# Fitting a nanobody to a helical face of a DUF4286 protein

A helical surface that mixes charged and nonpolar side chains poses a double problem: a binder must cover the nonpolar parts without stranding the charges away from water. The target here, a bacterial DUF4286 family protein, offered such a surface to a nanobody. All structures and outcomes were computed rather than measured, with effects on binding inferred from models of the complex.

Target: MLVYSVTASVVKEVAPEWLHWMQRTHIPEVMATGFFTDYTLHRLVQPVVDPERVTFNIHYRCASMGELARYRKEAAPALQQAHQQRYGERVLAFRSILSEL

Starting nanobody: QVQLQESGGGLVQPGGSLRLSCAASGFTISDYAMGWFRQAPGKEREFVAASYGESGYTNYADSVKGRFTISTDNAKNTVYLQMNSLNSGDTAVYYCAALDLRSGKQANLENMDYWGQGTQVTVSS

Modelled complex:
């Protein structure tokens, strides 16, 4: 099982609104595509990297590298563009692929 | 009351084009995954195309890629299916379907919340 990990650094003034939009709109759209079986969402409590920003992590679980590659090619561009258009540089994201051991 | 009302079906010659419409009431289509499915005589219902909420993401069955285009008009609360280069294999009843994205479910045949009554498309030789 693979984990598509998205770590988001969000300007603190928009973080409550971003979190609401993520849970109500963006994450549901990602899940509806069927590429991922489940997700988890966490807020970084420690360390405090930048007091003016809040860091969140989303883990999306995916059955195979083949399915994840298809997601990244076919669906991710539109979903990431929607996020980018809404938040711009107020949210910085780091993406990685993890394998469950 | 939630309703999905398809229109635009009919007879068309091979190579022709047709545009299906699905007017939705009782919900806002931008909160939903909107899909088109079809069922040919003696066959099981199959996925055709879907549009996912606000992102603009769309996907298609391999058999219709490049020929069919799903689109939405949020002001009219209506989803469309533009069908080009039609052939006899496209003859079917076409169904509009909707899934509330807030459910967290995958948009597929098994999970769709609402279905229209269907509109017949017939490609005659």
């Amino acid at each position: 099982m693979l984990v598509y990990s998205v770590t988001a650094s969000v300007v603190k003034e928009v973080a409550p609104e971003w979190l609401h939009w993520m849970q109500r709109t963006h994450i549901p759209e990602v899940m509806a595509t069927g590429f991922f079986t489940d997700y988890t969402l966490h807020r970084l409590v420690q360390p405090v990297v930048d007091p003016e920003r809040v860091t969140f992590n989303i883990h999306y679980r995916c059955a195979s590298m083949g399915e994840l590659a298809r997601y990244r090619k076919e669906a991710a561009p539109a979903l990431q563009q929607a996020h980018q258009q809404r938040y711009g540089e107020r949210v910085l994201a780091f993406r990685s692929i993890l394998s469950e051991l | 009351q939630v309703q999905l009302q398809e229109s635009g079906g009919g007879l068309v010659q091979p190579g022709g084009s047709l545009r299906l419409s699905c007017a939705a009431s009782g919900f806002t289509i931008s909160d939903y995954a909107m899909g088109w499915f079809r069922q040919a005589p003696g066959k099981e219902r199959e996925f055709v195309a879907a549009s996912y909420g606000e992102s603009g993401y769309t996907n298609y069955a391999d058999s219709v890629k490049g020929r069919f285009t799903i689109s939405t008009d949020n002001a009219k609360n209506t989803v469309y299916l533009q069908m080009n280069s039609l052939n006899s294999g496209d003859t079917a009843v076409y169904y509009c379907a909707a899934l509330d994205l807030r459910s967290g479910k995958q948009a597929n045949l098994e999970n769709m919340d609402y279905w229209g009554q269907g509109t017949q498309v017939t490609v005659s030789s």

Residues are numbered sequentially along each chain, not by an antibody convention.

In the starting model, CDR2 lay across the target's helices, with Y52 against target A32 and T33 and S55 hydrogen-bonded to target E29. In CDR3, L101 covered target P28 and E29, Q106 met target G34, and A107 bonded backbone to backbone with target A32. Each mutant was made from the running best and compared with it.

## 1. E54P+Y57V+G104Q

This mutant came out ahead in the prediction and became the running best. Proline gave up a backbone hydrogen bond to target E29 but rested against T25 and E29, removing an acid from beside another acid. Valine exchanged tyrosine's contacts with target T33, E74 and A75 for the nonpolar pair A75 and L79, which S55 no longer reached. Where glycine had grazed target M31, Q104 met P28 and hydrogen-bonded to Y39. No single replacement could be credited.

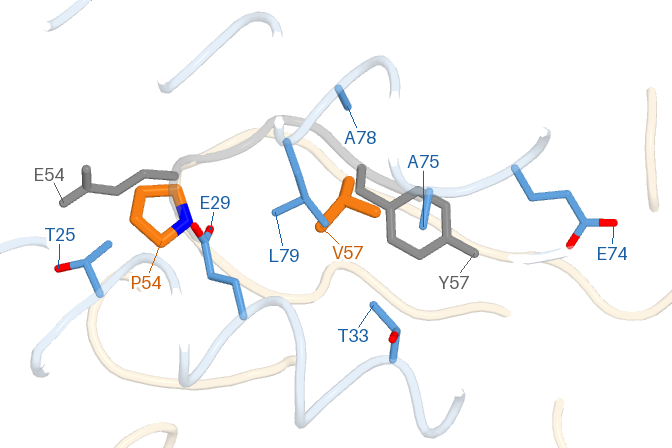
Y57V and E54P near target T25, E29, A75 and L79, with old side chains gray, new ones orange and target residues blue. Here and below, any dashes link polar atoms that lie close in one sampled model; the text counts only contacts that most of the models share.

## 2. Y52K+P54G+S55L

The calculation strongly disfavored this combination, finding no reliable binding arrangement. Lysine replaced the ring over target A32 and T33, glycine loosened the loop, and leucine lacked serine's hydroxyl for target E29. Any of these could have contributed.

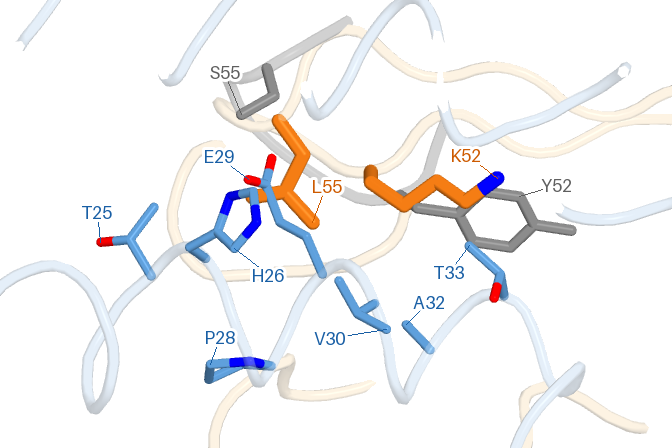
S55L and Y52K laid onto the earlier pose, near target E29, A32 and T33.

## 3. Y52R+G53S+P54H

These replacements came out far behind in the prediction, without a dependable docking. Besides removing the tyrosine and proline, they added a side chain at position 53, where glycine had skimmed target E29. Crowding was possible but unproven.

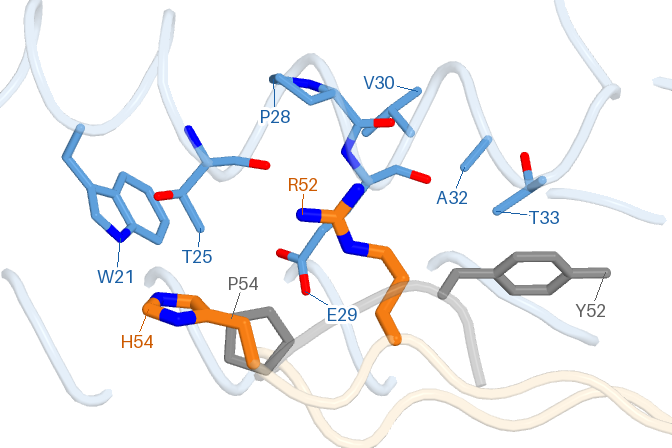
Y52R and P54H laid onto the earlier pose, near target T25, E29 and A32.

## 4. A33L+P54S+S55Y

The prediction put this mutant far behind and could not place it securely. Binder A33, in CDR1, had only brushed target A32, and S55 had bonded to target E29. Both positions may have lacked room for larger residues, although proline was lost too.

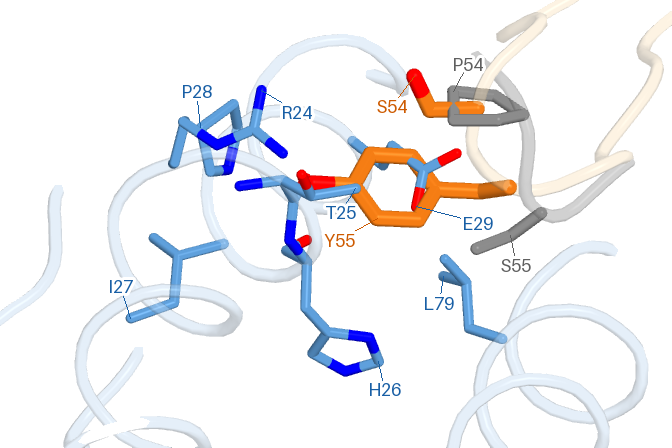
S55Y and P54S laid onto the earlier pose, near target T25, E29 and L79.

## 5. Y52Q

Alone, Y52Q was heavily disfavored by the calculation and left the complex uncertain. Target A32 and T33 presented small, methyl-bearing side chains, which a broad ring probably covered better than a flexible amide could. Losing tyrosine might therefore have sufficed to undermine mutants 2 and 3.

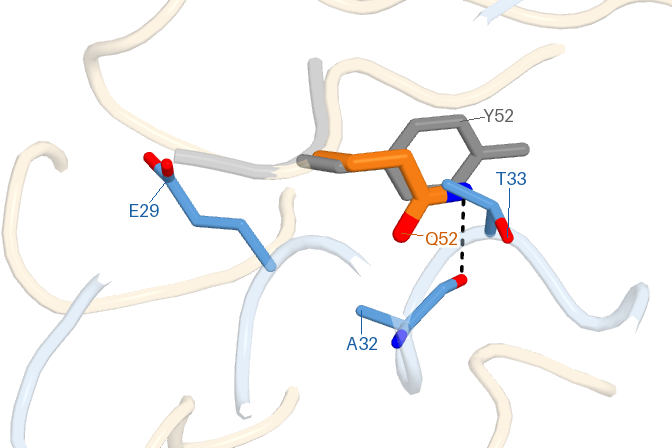
Y52Q near target E29, A32 and T33.

## 6. P54R

P54R came out behind in the prediction. Arginine made a backbone hydrogen bond to target E29 but no salt bridge, and proline's contacts with T25 and E29 disappeared. Framework K65 also approached the like charge of target R70. A compact, rigid residue apparently suited this turn better.

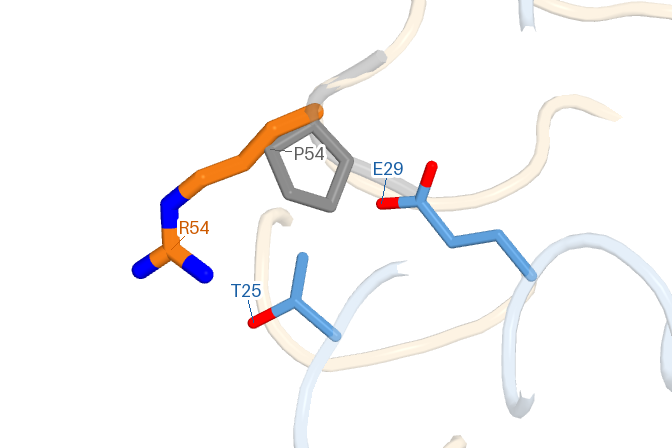
P54R beside target T25 and E29.

## 7. K105M+Q106R

This CDR3 pair was sharply disfavored, and the calculation yielded no trustworthy complex. K105 had scarcely reached target M31 and A32, whereas Q106 had lain against target G34. Glycine leaves the backbone exposed, so a long, charged arginine may have fitted poorly there.

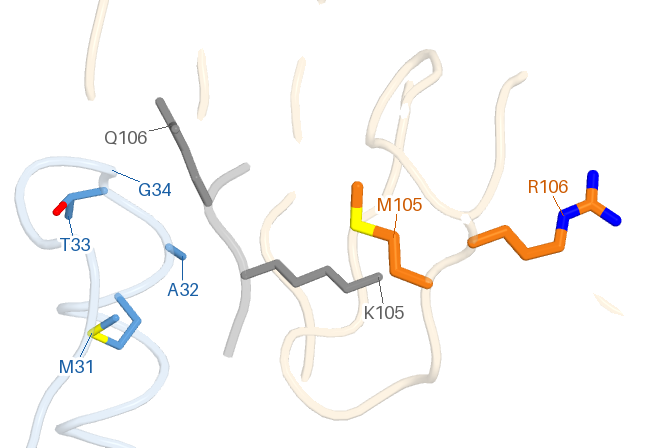
Q106R and K105M laid onto the earlier pose, near target M31, A32 and G34.

## 8. T58S

Despite removing only a methyl group, T58S fell far behind in the prediction. Both residues made marginal contact with target E74, though binder P54 lost its contact with target E29. The contacts did not explain so large an effect.

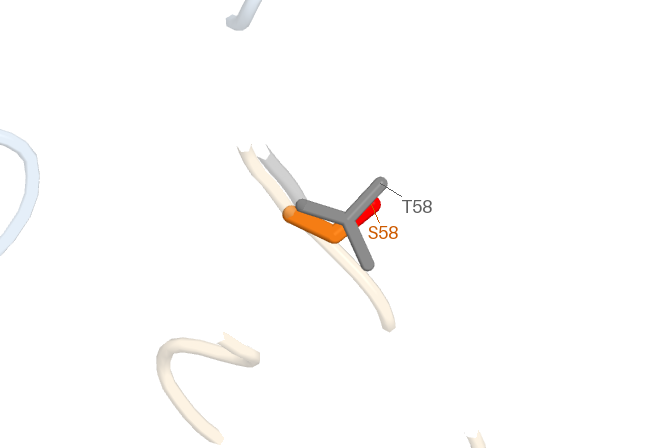
T58S, with no target residue close enough to be drawn.

## 9. S55R+V57T

The calculation strongly disfavored this pair and settled on no convincing orientation. Arginine could in principle have paired with target E29, but it replaced a short hydrogen-bonding side chain. Threonine kept valine's shape while bringing a hydroxyl toward nonpolar target A75 and L79.

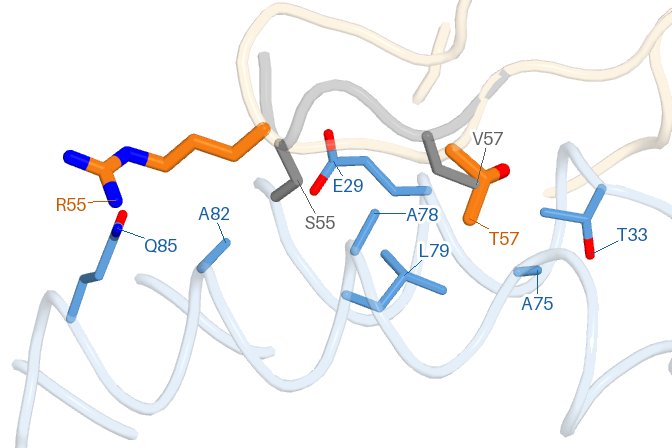
S55R and V57T laid onto the earlier pose, near target E29, A75 and L79.

## 10. Y52N+Q106P

This mutant finished far behind in the prediction, its placement unresolved. Asparagine, like glutamine earlier, probably covered target A32 and T33 poorly. Proline replaced the residue against target G34 and may have distorted the neighboring backbone.

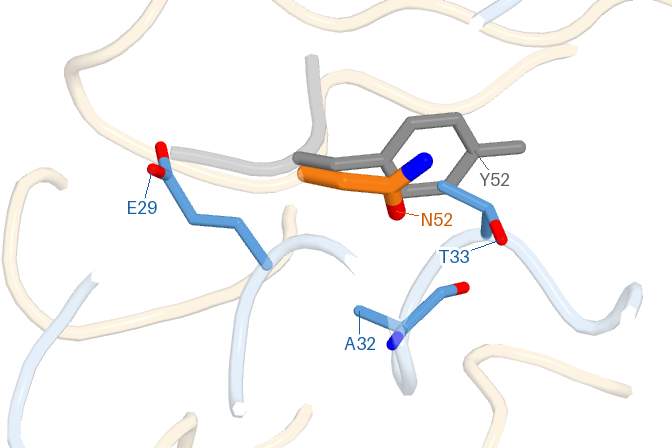
Y52N near target E29, A32 and T33.

## 11. Q106I

Q106I was greatly disfavored by the calculation, with no credible docking. This single replacement showed that position 106 was sensitive. An unbranched, neutral polar side chain seemed better suited to the target's loop at G34.

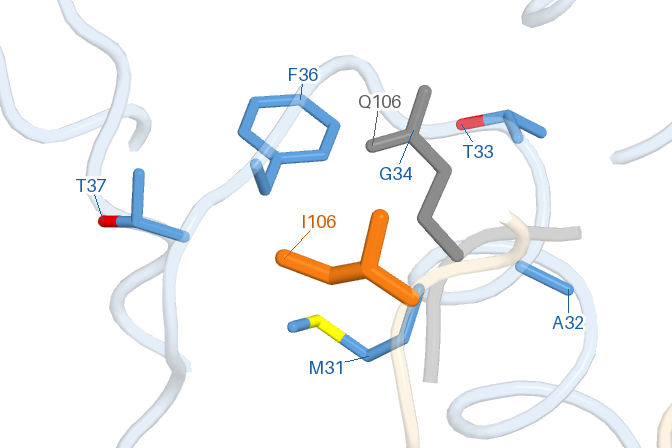
Q106I near target T33, G34 and F36.

## 12. Q104A+A107L

The calculation favored this pair, which was carried forward. Alanine surrendered glutamine's contacts with target P28 and Y39, including the hydrogen bond, and settled against M31. Leucine preserved the backbone bond to target A32, though not alanine's packing there, while binder V57 gained target A78. The Y39 bond was evidently dispensable in this combination, but the source of the gain remained unclear.

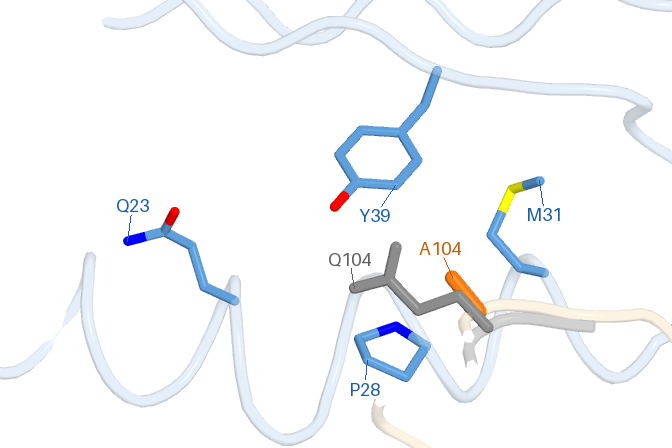
Q104A near target P28, M31 and Y39.

## 13. D31Y

D31Y came out behind in the prediction. In the running best, this CDR1 aspartate formed a salt bridge with target R24, whereas tyrosine made no lasting contact. Losing the charge pair was the likely cost.

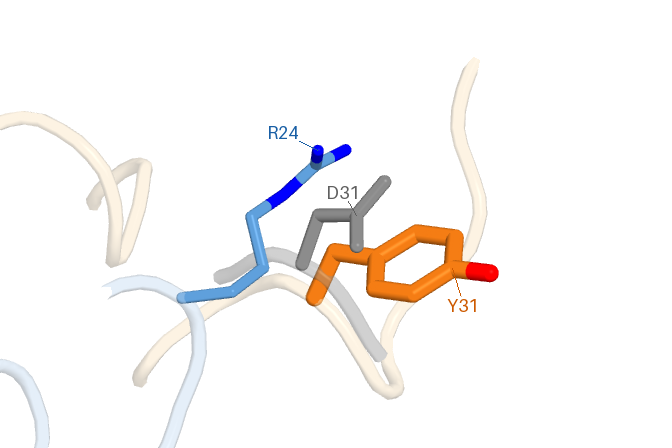
D31Y near target R24.

## 14. D31W+V57D+Q106M

The prediction left this mutant far behind, with no well-defined complex. It removed the acid facing target R24, introduced a charge where valine had met nonpolar target A78 and L79, and replaced the glutamine at target G34. Each was a plausible liability.

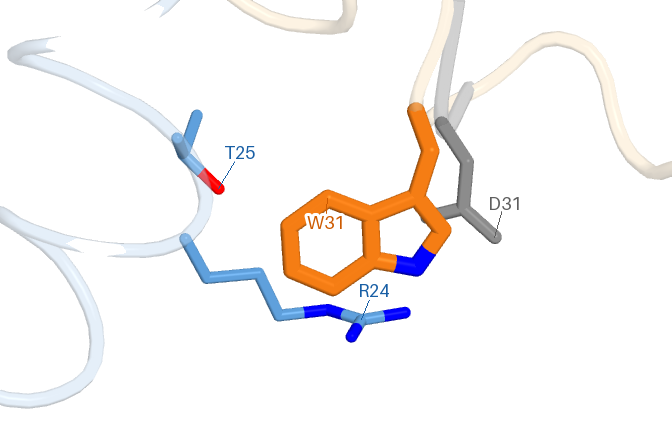
D31W laid onto the earlier pose, near target R24 and T25.

## 15. D31H+S55V+R102L

These replacements were strongly disfavored by the calculation, which could not position the nanobody reliably. Leucine removed a positive charge near target R24, but any relief came alongside the loss of aspartate's salt bridge and of serine's hydroxyl at target E29.

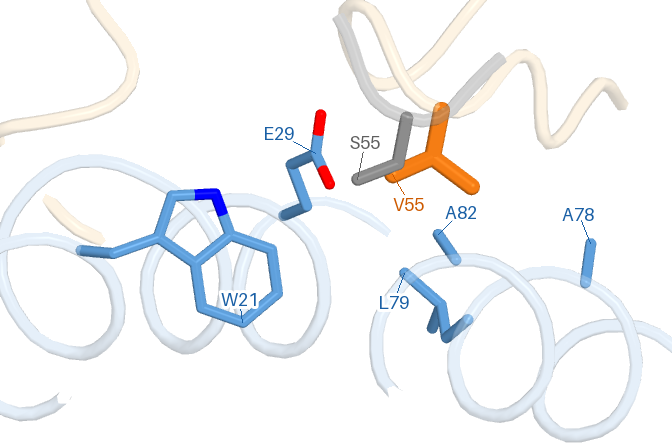
S55V near target W21, E29 and L79.

## 16. N59G

N59G came out ahead in the prediction, giving a new running best. Neither residue held a steady contact with the target. However, framework K65 gained a salt bridge with target E74, and binder V57 left target A78. Glycine may have acted indirectly, by making room or letting the backbone adjust.

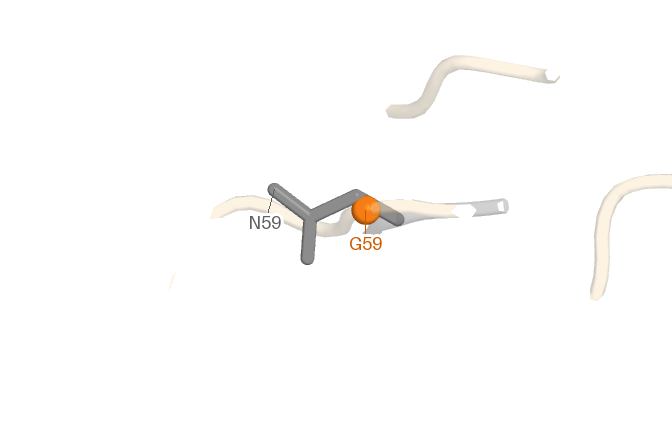
N59G, with no target residue near enough to be drawn.

## 17. V57M

The calculation heavily disfavored V57M. Methionine retained valine's contacts with target A75 and L79 and added T33 and A78, so wider contact did not mean a better predicted fit. Short, rigid valine may have matched this patch better than a long, flexible chain.

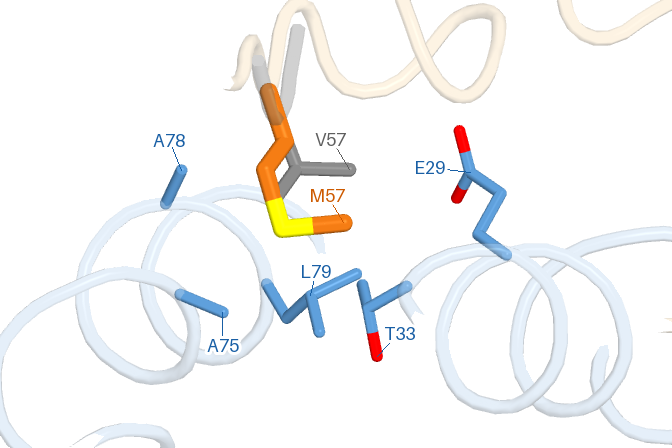
V57M near target T33, A75, A78 and L79.

## 18. V57L+R102Y

This pair fell behind in the prediction. Leucine added target A78 to valine's contacts, tyrosine lay against target R24 in place of a like charge, and the backbone of binder G53 bonded to target E29. Yet the salt bridges from D31 to target R24 and K65 to target E74 both vanished, perhaps outweighing those gains.

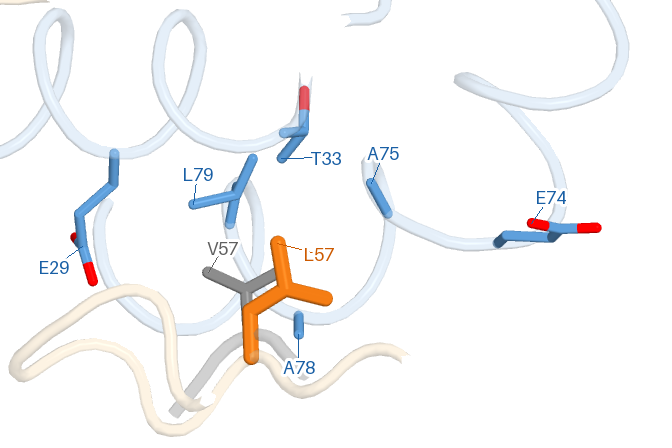
V57L near target A75, A78 and L79.

## What the predictions favor

The best design overall was mutant 16, carrying E54P+Y57V+N59G+G104A+A107L. It came out far ahead of the start in the prediction, with a confidently modelled interface.

Final nanobody: QVQLQESGGGLVQPGGSLRLSCAASGFTISDYAMGWFRQAPGKEREFVAASYGPSGVTGYADSVKGRFTISTDNAKNTVYLQMNSLNSGDTAVYYCAALDLRSAKQLNLENMDYWGQGTQVTVSS

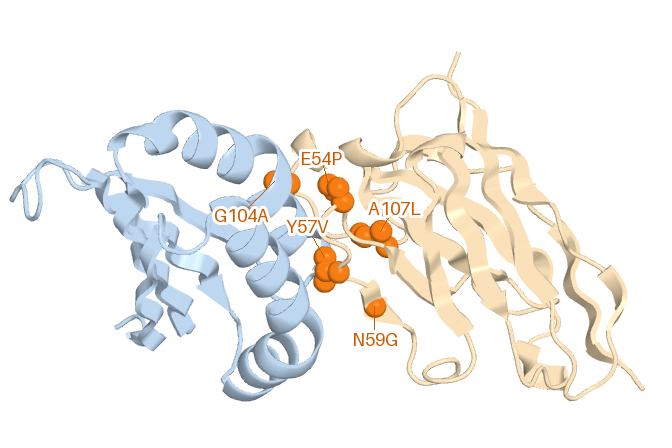
The final complex, with the target pale blue, the binder pale orange and side chains that differ from the start as orange spheres.

The predictions favored a compact CDR2: aromatic Y52 over target A32 and T33, rigid P54 at target T25, and small, nonpolar V57 on target A75 and L79. S55 supplied hydrogen bonds to target E29, though it was never varied alone. In CDR3, they favored neutral, polar Q106 at target G34, with L101 covering target P28 and E29 and the backbone of residue 107 bonded to target A32. Acidic D31 and basic K65 complemented target R24 and E74, while T58 and G59 apparently helped indirectly.

On these predictions, a binder should avoid losing the ring at 52, placing arginine at 54 or isoleucine at 106, trimming T58, lengthening the side chain at 57, or trading salt bridges for extra bulk.